User: How does this 68-residue minibinder sit on its target, a Rieske 2Fe-2S domain-containing protein from Halomonas sp. MCCC 1A13316?

Target: MAQAWQQYRSAPAPGTRLVKQEELTPGEAHSLTLKSEKGTFPLLLIRLDDALFGYVNACPHQFLPLDQRGSRVLSRDGEQLRCSNHDASFSTRTGEGLGGLGIGCELDRVPVSIDDEGWIIVSELT

Starting design: PRLTKEEIRELMEFERGFFSRVHEFLLDLRERYGGRYLETIDAMLRAVARAHPAVMIALQNMLDEHNQ

Here is the predicted structure of the unmutated complex.
């Protein structure tokens, strides 16, 4: 099955440069909206000290941005994302719903990596 | 005939409400009867939770195509 992020008409192509890595502060979540002729793609990037994660910025409960009502969506230890609209929590590292209205749900993962010039990119497909 | 942007948004709102009711029902069922039926209820949750994004993504794609 194709991954959910790839089912979006607006999904960015593999290799698309998103932001420079120094624009992400470890321990913070950063939202981006990618616009193209195909539509808009809401993206959430999270940088931890040891890892980088990307998700479609749509809480699976109501499909609203996780940070719609406030930017502080990442737990103090960086291991959980909480929806700002509802009581729903997800693993930062896997996107799996951990609590509340997140149970049974998952965030849509977007594979990301850093290229040779320090850009965070949508990962190349193998 | 084709759907208007407003009609697509109305379908999205309907889907949000439909999912919320079913999901909350299943979570309540899980809390009350998960001791006996946990595996079955979790299978129902997975099925509903997979269907919801598929419908919402399809509706979003229809909306994005309308803007072309």
């Amino acid at each position: 099955m194709a991954q959910a992020w790839q089912q979006y008409r607006s999904a960015p192509a593999p290799g698309t440069r998103l932001v420079k890595q120094e624009e992400l502060t470890p321990g913070e979540a950063h939202s981006l909206t990618l616009k193209s002729e195909k539509g808009t793609f809401p993206l959430l990037l999270i940088r931890l000290d040891d890892a980088l994660f990307g998700y479609v910025n749509a809480c699976p409960h109501q499909f609203l941005p996780l940070d719609q009502r406030g930017s502080r969506v990442l737990s103090r230890d960086g291991e959980q994302l909480r929806c700002s609209n509802h009581d729903a929590s997800f693993s930062t590292r896997t996107g799996e719903g951990l609590g509340g209205l997140g149970i049974g749900c998952e965030l849509d993962r977007v594979p990301v990596s850093i290229d040779d010039e320090g850009w965070i990119i949508v990962s190349e497909l193998t | 005939p084709r759907l208007t942007k407003e009609e697509i948004r109305e379908l999205m709102e309907f889907e949000r409400g439909f999912f919320s009711r079913v999901h909350e029902f299943l979570l309540d069922l899980r809390e009350r009867y998960g001791g006996r039926y946990l595996e079955t209820i979790d299978a129902m949750l997975r099925a509903v939770a997979r269907a919801h994004p598929a419908v919402m993504i399809a509706l979003q794609n229809m909306l994005d195509e309308h803007n072309q």

Reply: Binder Arg16, Phe19 and Ser20 meet target His61 and Gln62, while binder His52, Pro53 and Met56 gather around target Phe63. Binder His23, Leu27, Arg30 and Ala49 cover the target's Leu101–Cys105 loop, and the binder's C-terminal stretch reaches target Gln7–Arg9, Glu37 and Gly39. All structures and binding outcomes here come from computation, not experiment.

User: Does Glu39→Ala with Gln60→Tyr help or hurt?

Reply: Neither, by prediction. Binder position 39 makes no lasting contact either way. Unlike the glutamine, Tyr60 rests against target Tyr8 and hydrogen-bonds to target Thr40, yet the pair brings no clear gain. The start remains the working design.

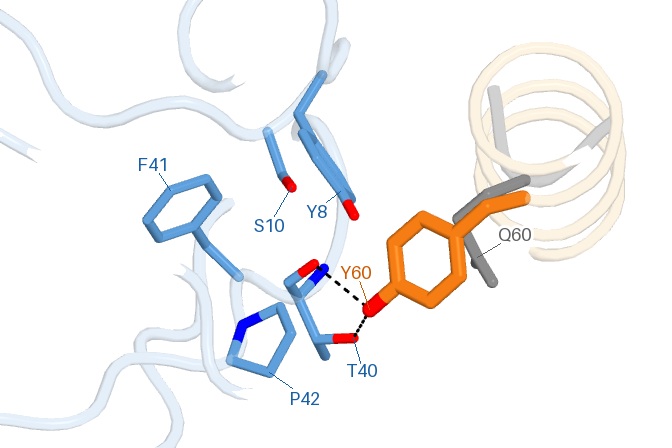
Gln60→Tyr near target Tyr8 and Thr40, with the old side chain gray, the new one orange and target residues blue. Dashes in these pictures mark polar contacts in a single prediction; the discussion ignores those that don't recur across predictions.

User: Which binds more tightly, the working design or one with Ser20→Glu and Leu27→Asp?

Reply: The working design is predicted to. Glu20 touches target His61 but lacks serine's hydrogen bond to target Gln62. Asp27 gives up leucine's contacts with target Leu101 and Ile103, a greasy patch that probably disfavors a carboxylate.

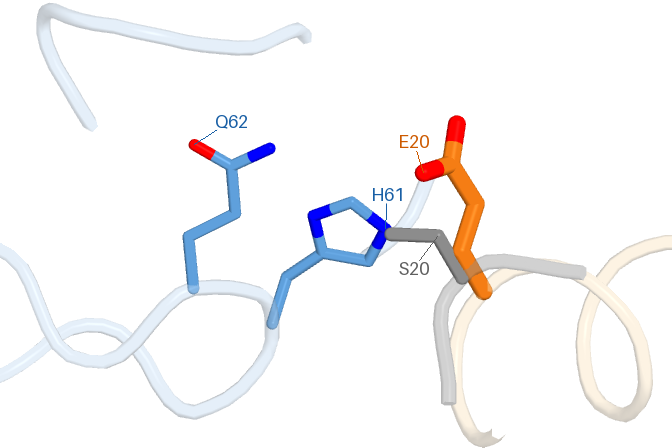
Ser20→Glu beside target His61 and Gln62.

User: After Gln60→Tyr alone, does binding go down?

Reply: No, predicted binding stays level, and the change is not kept. The tyrosine again reaches target Tyr8 and Thr40, so extra contacts need not mean a better interface.

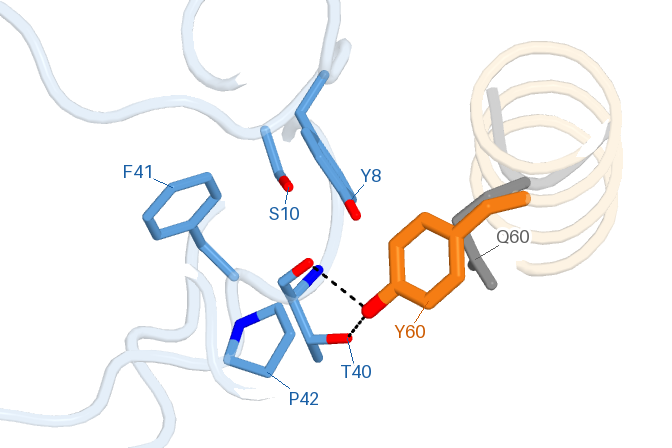
Gln60→Tyr near target Tyr8, Thr40 and Phe41.

User: Does Pro53→Arg help or hurt?

Reply: It helps predicted binding greatly. Proline touches only target Phe63. Arginine keeps that contact, reaches target Ala4 and forms salt bridges with target Glu106 and Asp108. Pairing with this acidic patch likely explains the gain, though removing a helical proline may contribute. This becomes the working design.

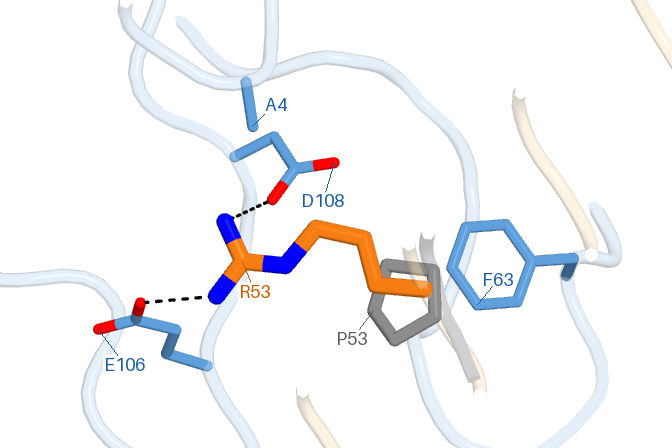
Pro53→Arg among target Ala4, Phe63, Glu106 and Asp108.

User: Which binds more tightly, Arg46→Tyr or the working design?

Reply: Neither; they are predicted to be equivalent. Both side chains only graze target Gly104, and Arg46 stays.

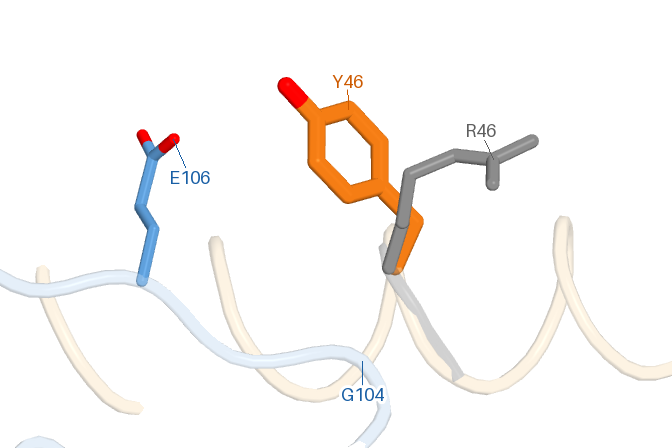
Arg46→Tyr near target Gly104 and Glu106.

User: Does binding drop after Asn61→Ala and Glu65→Gly?

Reply: Yes, it is predicted to drop. Ala61 still touches target Arg9, but loses asparagine's contact with target Tyr8 and its hydrogen bonds to the backbone of target Gln7 and Arg9. Gly65 hardly reaches that arginine and may loosen the helix. Either change could be responsible, and neither is kept.

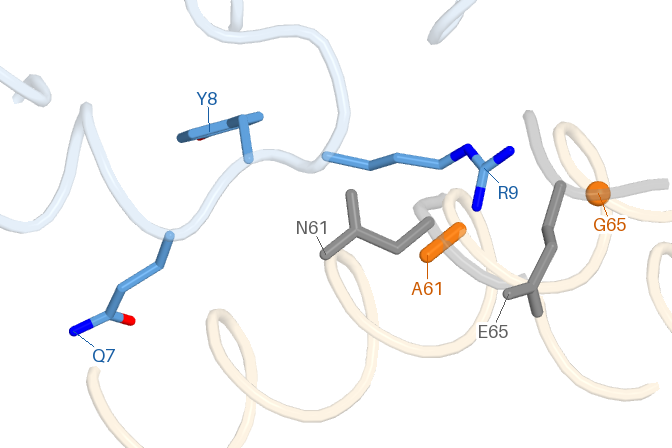
Asn61→Ala and Glu65→Gly beside target Gln7, Tyr8 and Arg9.

User: Does Leu45→Trp help or hurt?

Reply: It hurts badly in the prediction, so Leu45 stays. Tryptophan presses on target Ile103 and Gly104, which leucine only brushes. However, binder Leu27 loses target Ile103, and binder His23 loses its hydrogen bond to target Leu101. The large ring seems to crowd its neighbors off the loop.

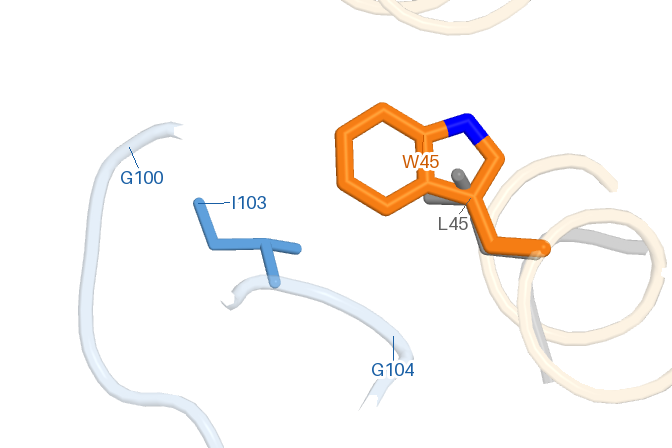
Leu45→Trp near target Gly100, Ile103 and Gly104.

User: Compare Arg46→His with the working design: which holds more tightly?

Reply: Neither, as modelled. Histidine engages target Gly104 more fully and hydrogen-bonds to its backbone, without evident benefit. Arg46 is retained.

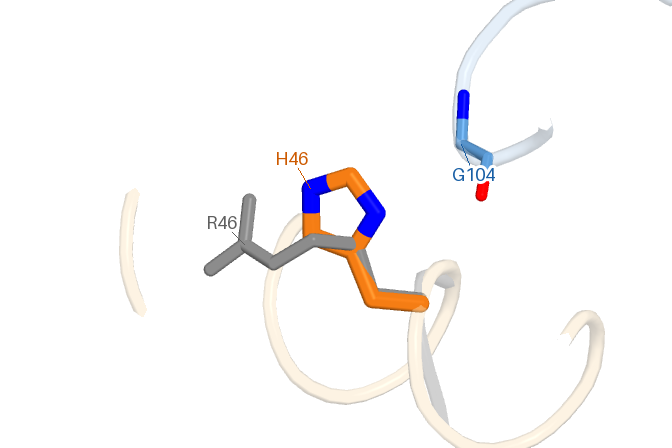
Arg46→His beside target Gly104.

User: Does Leu45→Ser weaken binding?

Reply: No, computed binding holds steady. Serine gives up only a glancing touch on target Ile103, suggesting that leucine adds little to the interface here. The working design is unchanged.

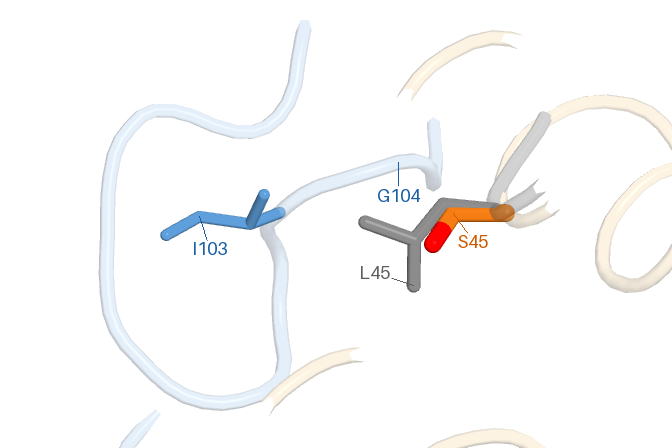
Leu45→Ser near target Ile103 and Gly104.

User: Is Asp28→Glu a help or a hindrance?

Reply: Neither, by prediction. Neither acid makes a stable contact with the target, and Asp28 stays.

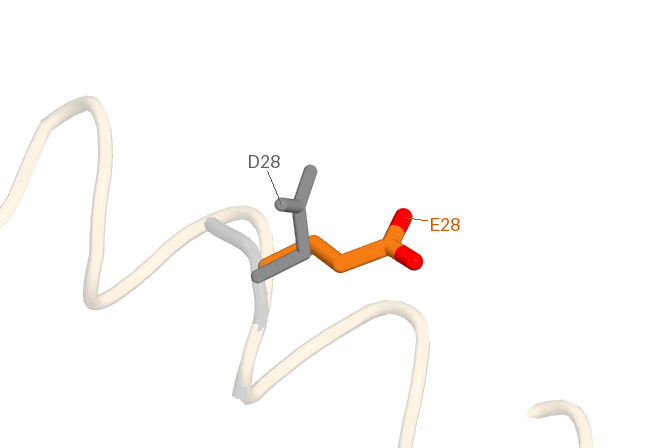
Asp28→Glu, with no target residue close enough to draw.

User: Which binds more tightly, Phe19→Ala with Ala49→Ile, or the working design?

Reply: The working design, by a wide predicted margin. Ala19 loses the ring's contact with target His61, while Ile49 touches target Gly104 as well as Cys105. Binder His52 also loses its hydrogen bond to target His61, and binder Arg53 its salt bridge to target Glu106. The missing ring, the added bulk or both may shift the binder.

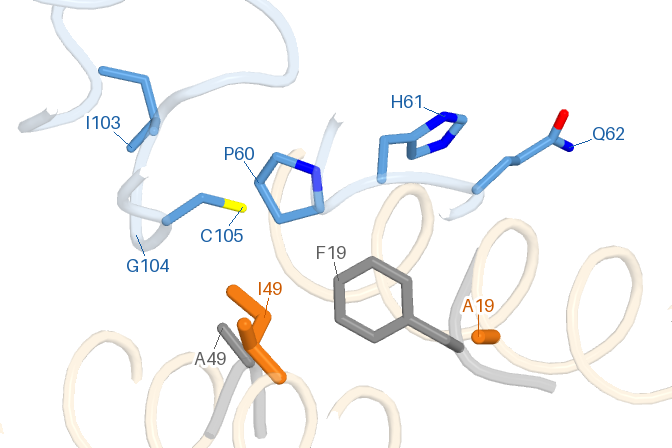
Phe19→Ala and Ala49→Ile with target His61, Gln62, Gly104 and Cys105.

User: After Arg53→Lys and Gln60→Tyr, does binding go down?

Reply: No, it is predicted to go up. Lys53 keeps target Phe63 and the salt bridge to target Asp108, loses target Ala4, and hydrogen-bonds to the backbone of target Glu106 instead of pairing with its charge. Tyr60 adds its contacts with target Tyr8 and Thr40. Tyrosine alone is neutral in the starting design, but lysine is not tried alone, so the credit goes to the pair. Both enter the working design.

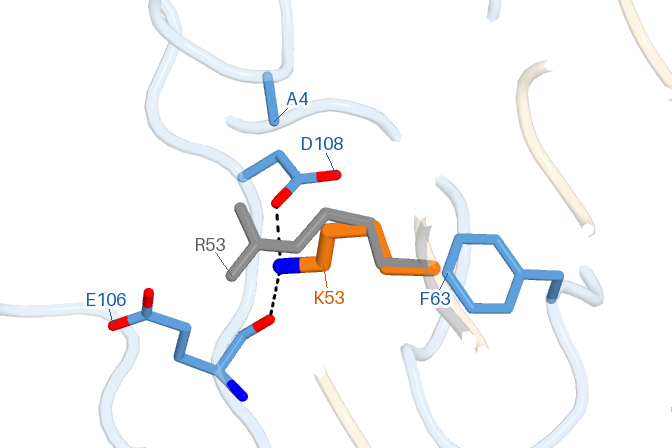
Arg53→Lys among target Phe63, Glu106 and Asp108.

User: Does Lys53→Ile with Ile57→Arg help or hurt?

Reply: It hurts predicted binding and is set aside. Ile53 trades all of lysine's contacts for one with target Pro60. Arg57 keeps isoleucine's partners, target Gln7 and Tyr8, and takes over the salt bridge to target Asp108. Supplying the charge from there apparently fails to offset the losses, which include binder His52 leaving target Phe63.

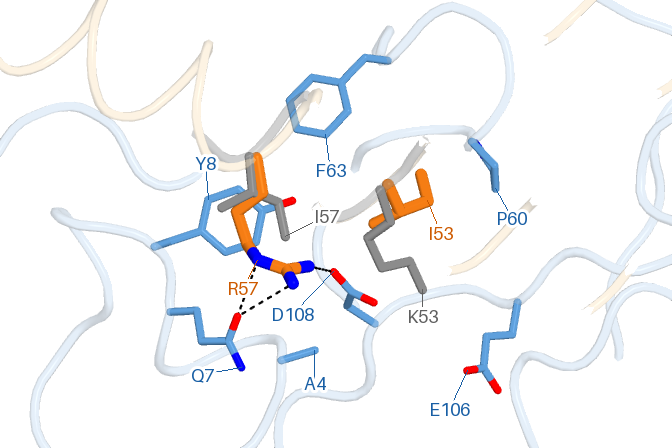
Lys53→Ile and Ile57→Arg with target Gln7, Tyr8, Pro60, Phe63 and Asp108.

User: Which is tighter, the working design or Phe19→Thr with Leu27→Lys?

Reply: The working design is predicted to be far tighter. Thr19 loses target His61, and Lys27 touches target Gly100 and Leu101 but no longer Ile103. Both changes remove hydrophobic packing, a plausible cause, though their shares cannot be separated.

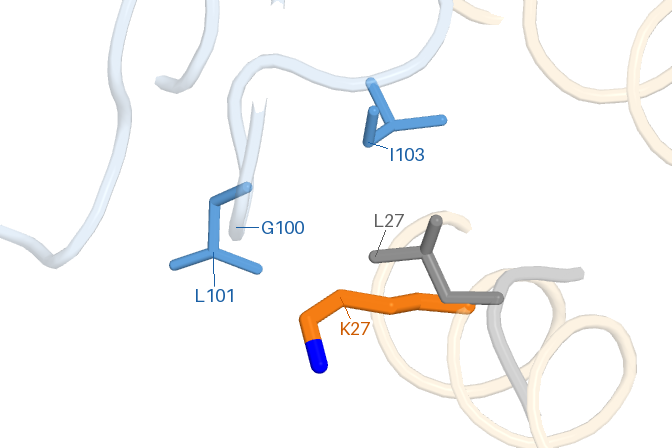
Leu27→Lys beside target Gly100, Leu101 and Ile103.

User: Does binding fall with Arg16→His and His23→Gln?

Reply: Yes, modelled binding falls, so neither is kept. His16 touches target His61 and Gln62 but lacks arginine's hydrogen bond to the latter's backbone. Gln23 keeps the bond to target Leu101 and adds one to target His61. Losses may outweigh that gain: binder Ser20 no longer bonds to target Gln62, and binder His52 and Lys53 leave target Phe63.

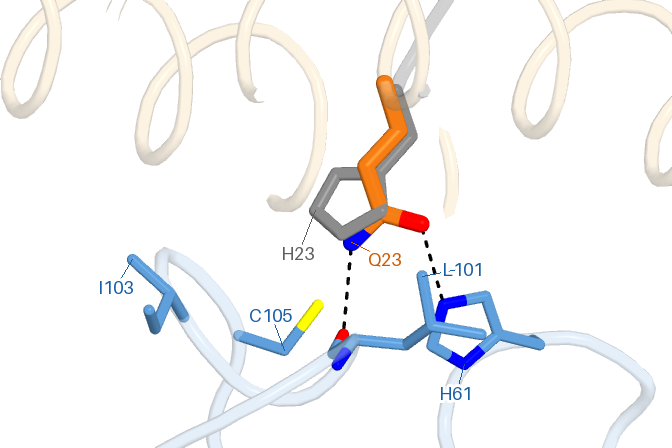
His23→Gln near target His61, Leu101 and Ile103.

User: Does Arg16→Phe with Tyr60→Phe help or hurt?

Reply: It is expected to hurt. Phe16 lies against target His61 and Gln62 without arginine's hydrogen bond, and binder Ser20 again loses its bond to target Gln62. Phe60 keeps target Tyr8 but has no hydroxyl for target Thr40. Lost polar contacts at either site could explain the decline, and the working design stands.

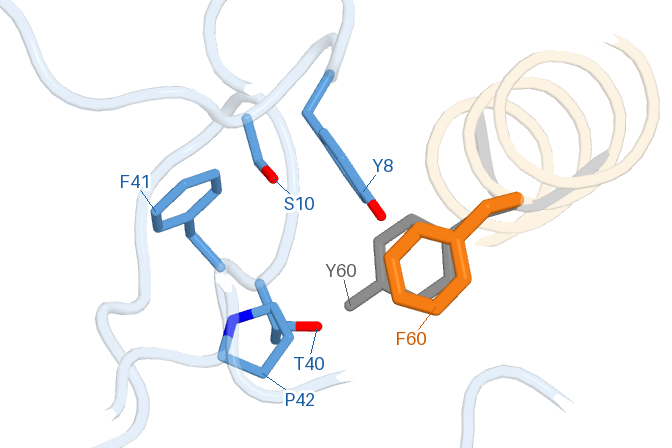
Tyr60→Phe near target Tyr8 and Thr40.

User: Which design is best overall, and what does this target want?

Reply: The best carries Pro53→Lys and Gln60→Tyr. Its interface is confidently modelled, and it is predicted to bind far better than the start.

Final design: PRLTKEEIRELMEFERGFFSRVHEFLLDLRERYGGRYLETIDAMLRAVARAHKAVMIALYNMLDEHNQ

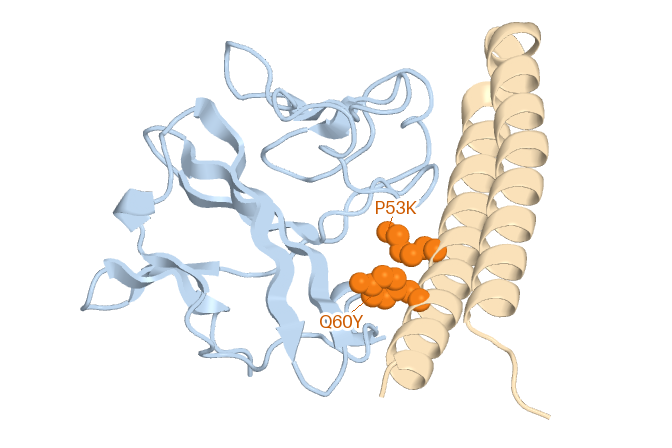
The final complex, with the target pale blue, the binder pale orange and the changed side chains, Lys53 and Tyr60, as orange spheres.

The predictions most clearly favor a long, positive side chain at binder position 53, lying against target Phe63 and reaching target Glu106 and Asp108. Tyrosine at binder position 60 is favored in combination with Lys53.

Paired changes suggest keeping the binder's aromatic Phe19 against target His61 and its hydrophobic Leu27 against target Leu101 and Ile103. They also favor hydrogen bonding from binder Arg16 and Ser20 to target Gln62, and from binder Asn61 to the backbone of target Gln7 and Arg9.

The predictions disfavor tryptophan at binder position 45 and, less certainly, charge at 27 or a small residue at 19. The changes tried at binder positions 28, 39 and 46 make little predicted difference.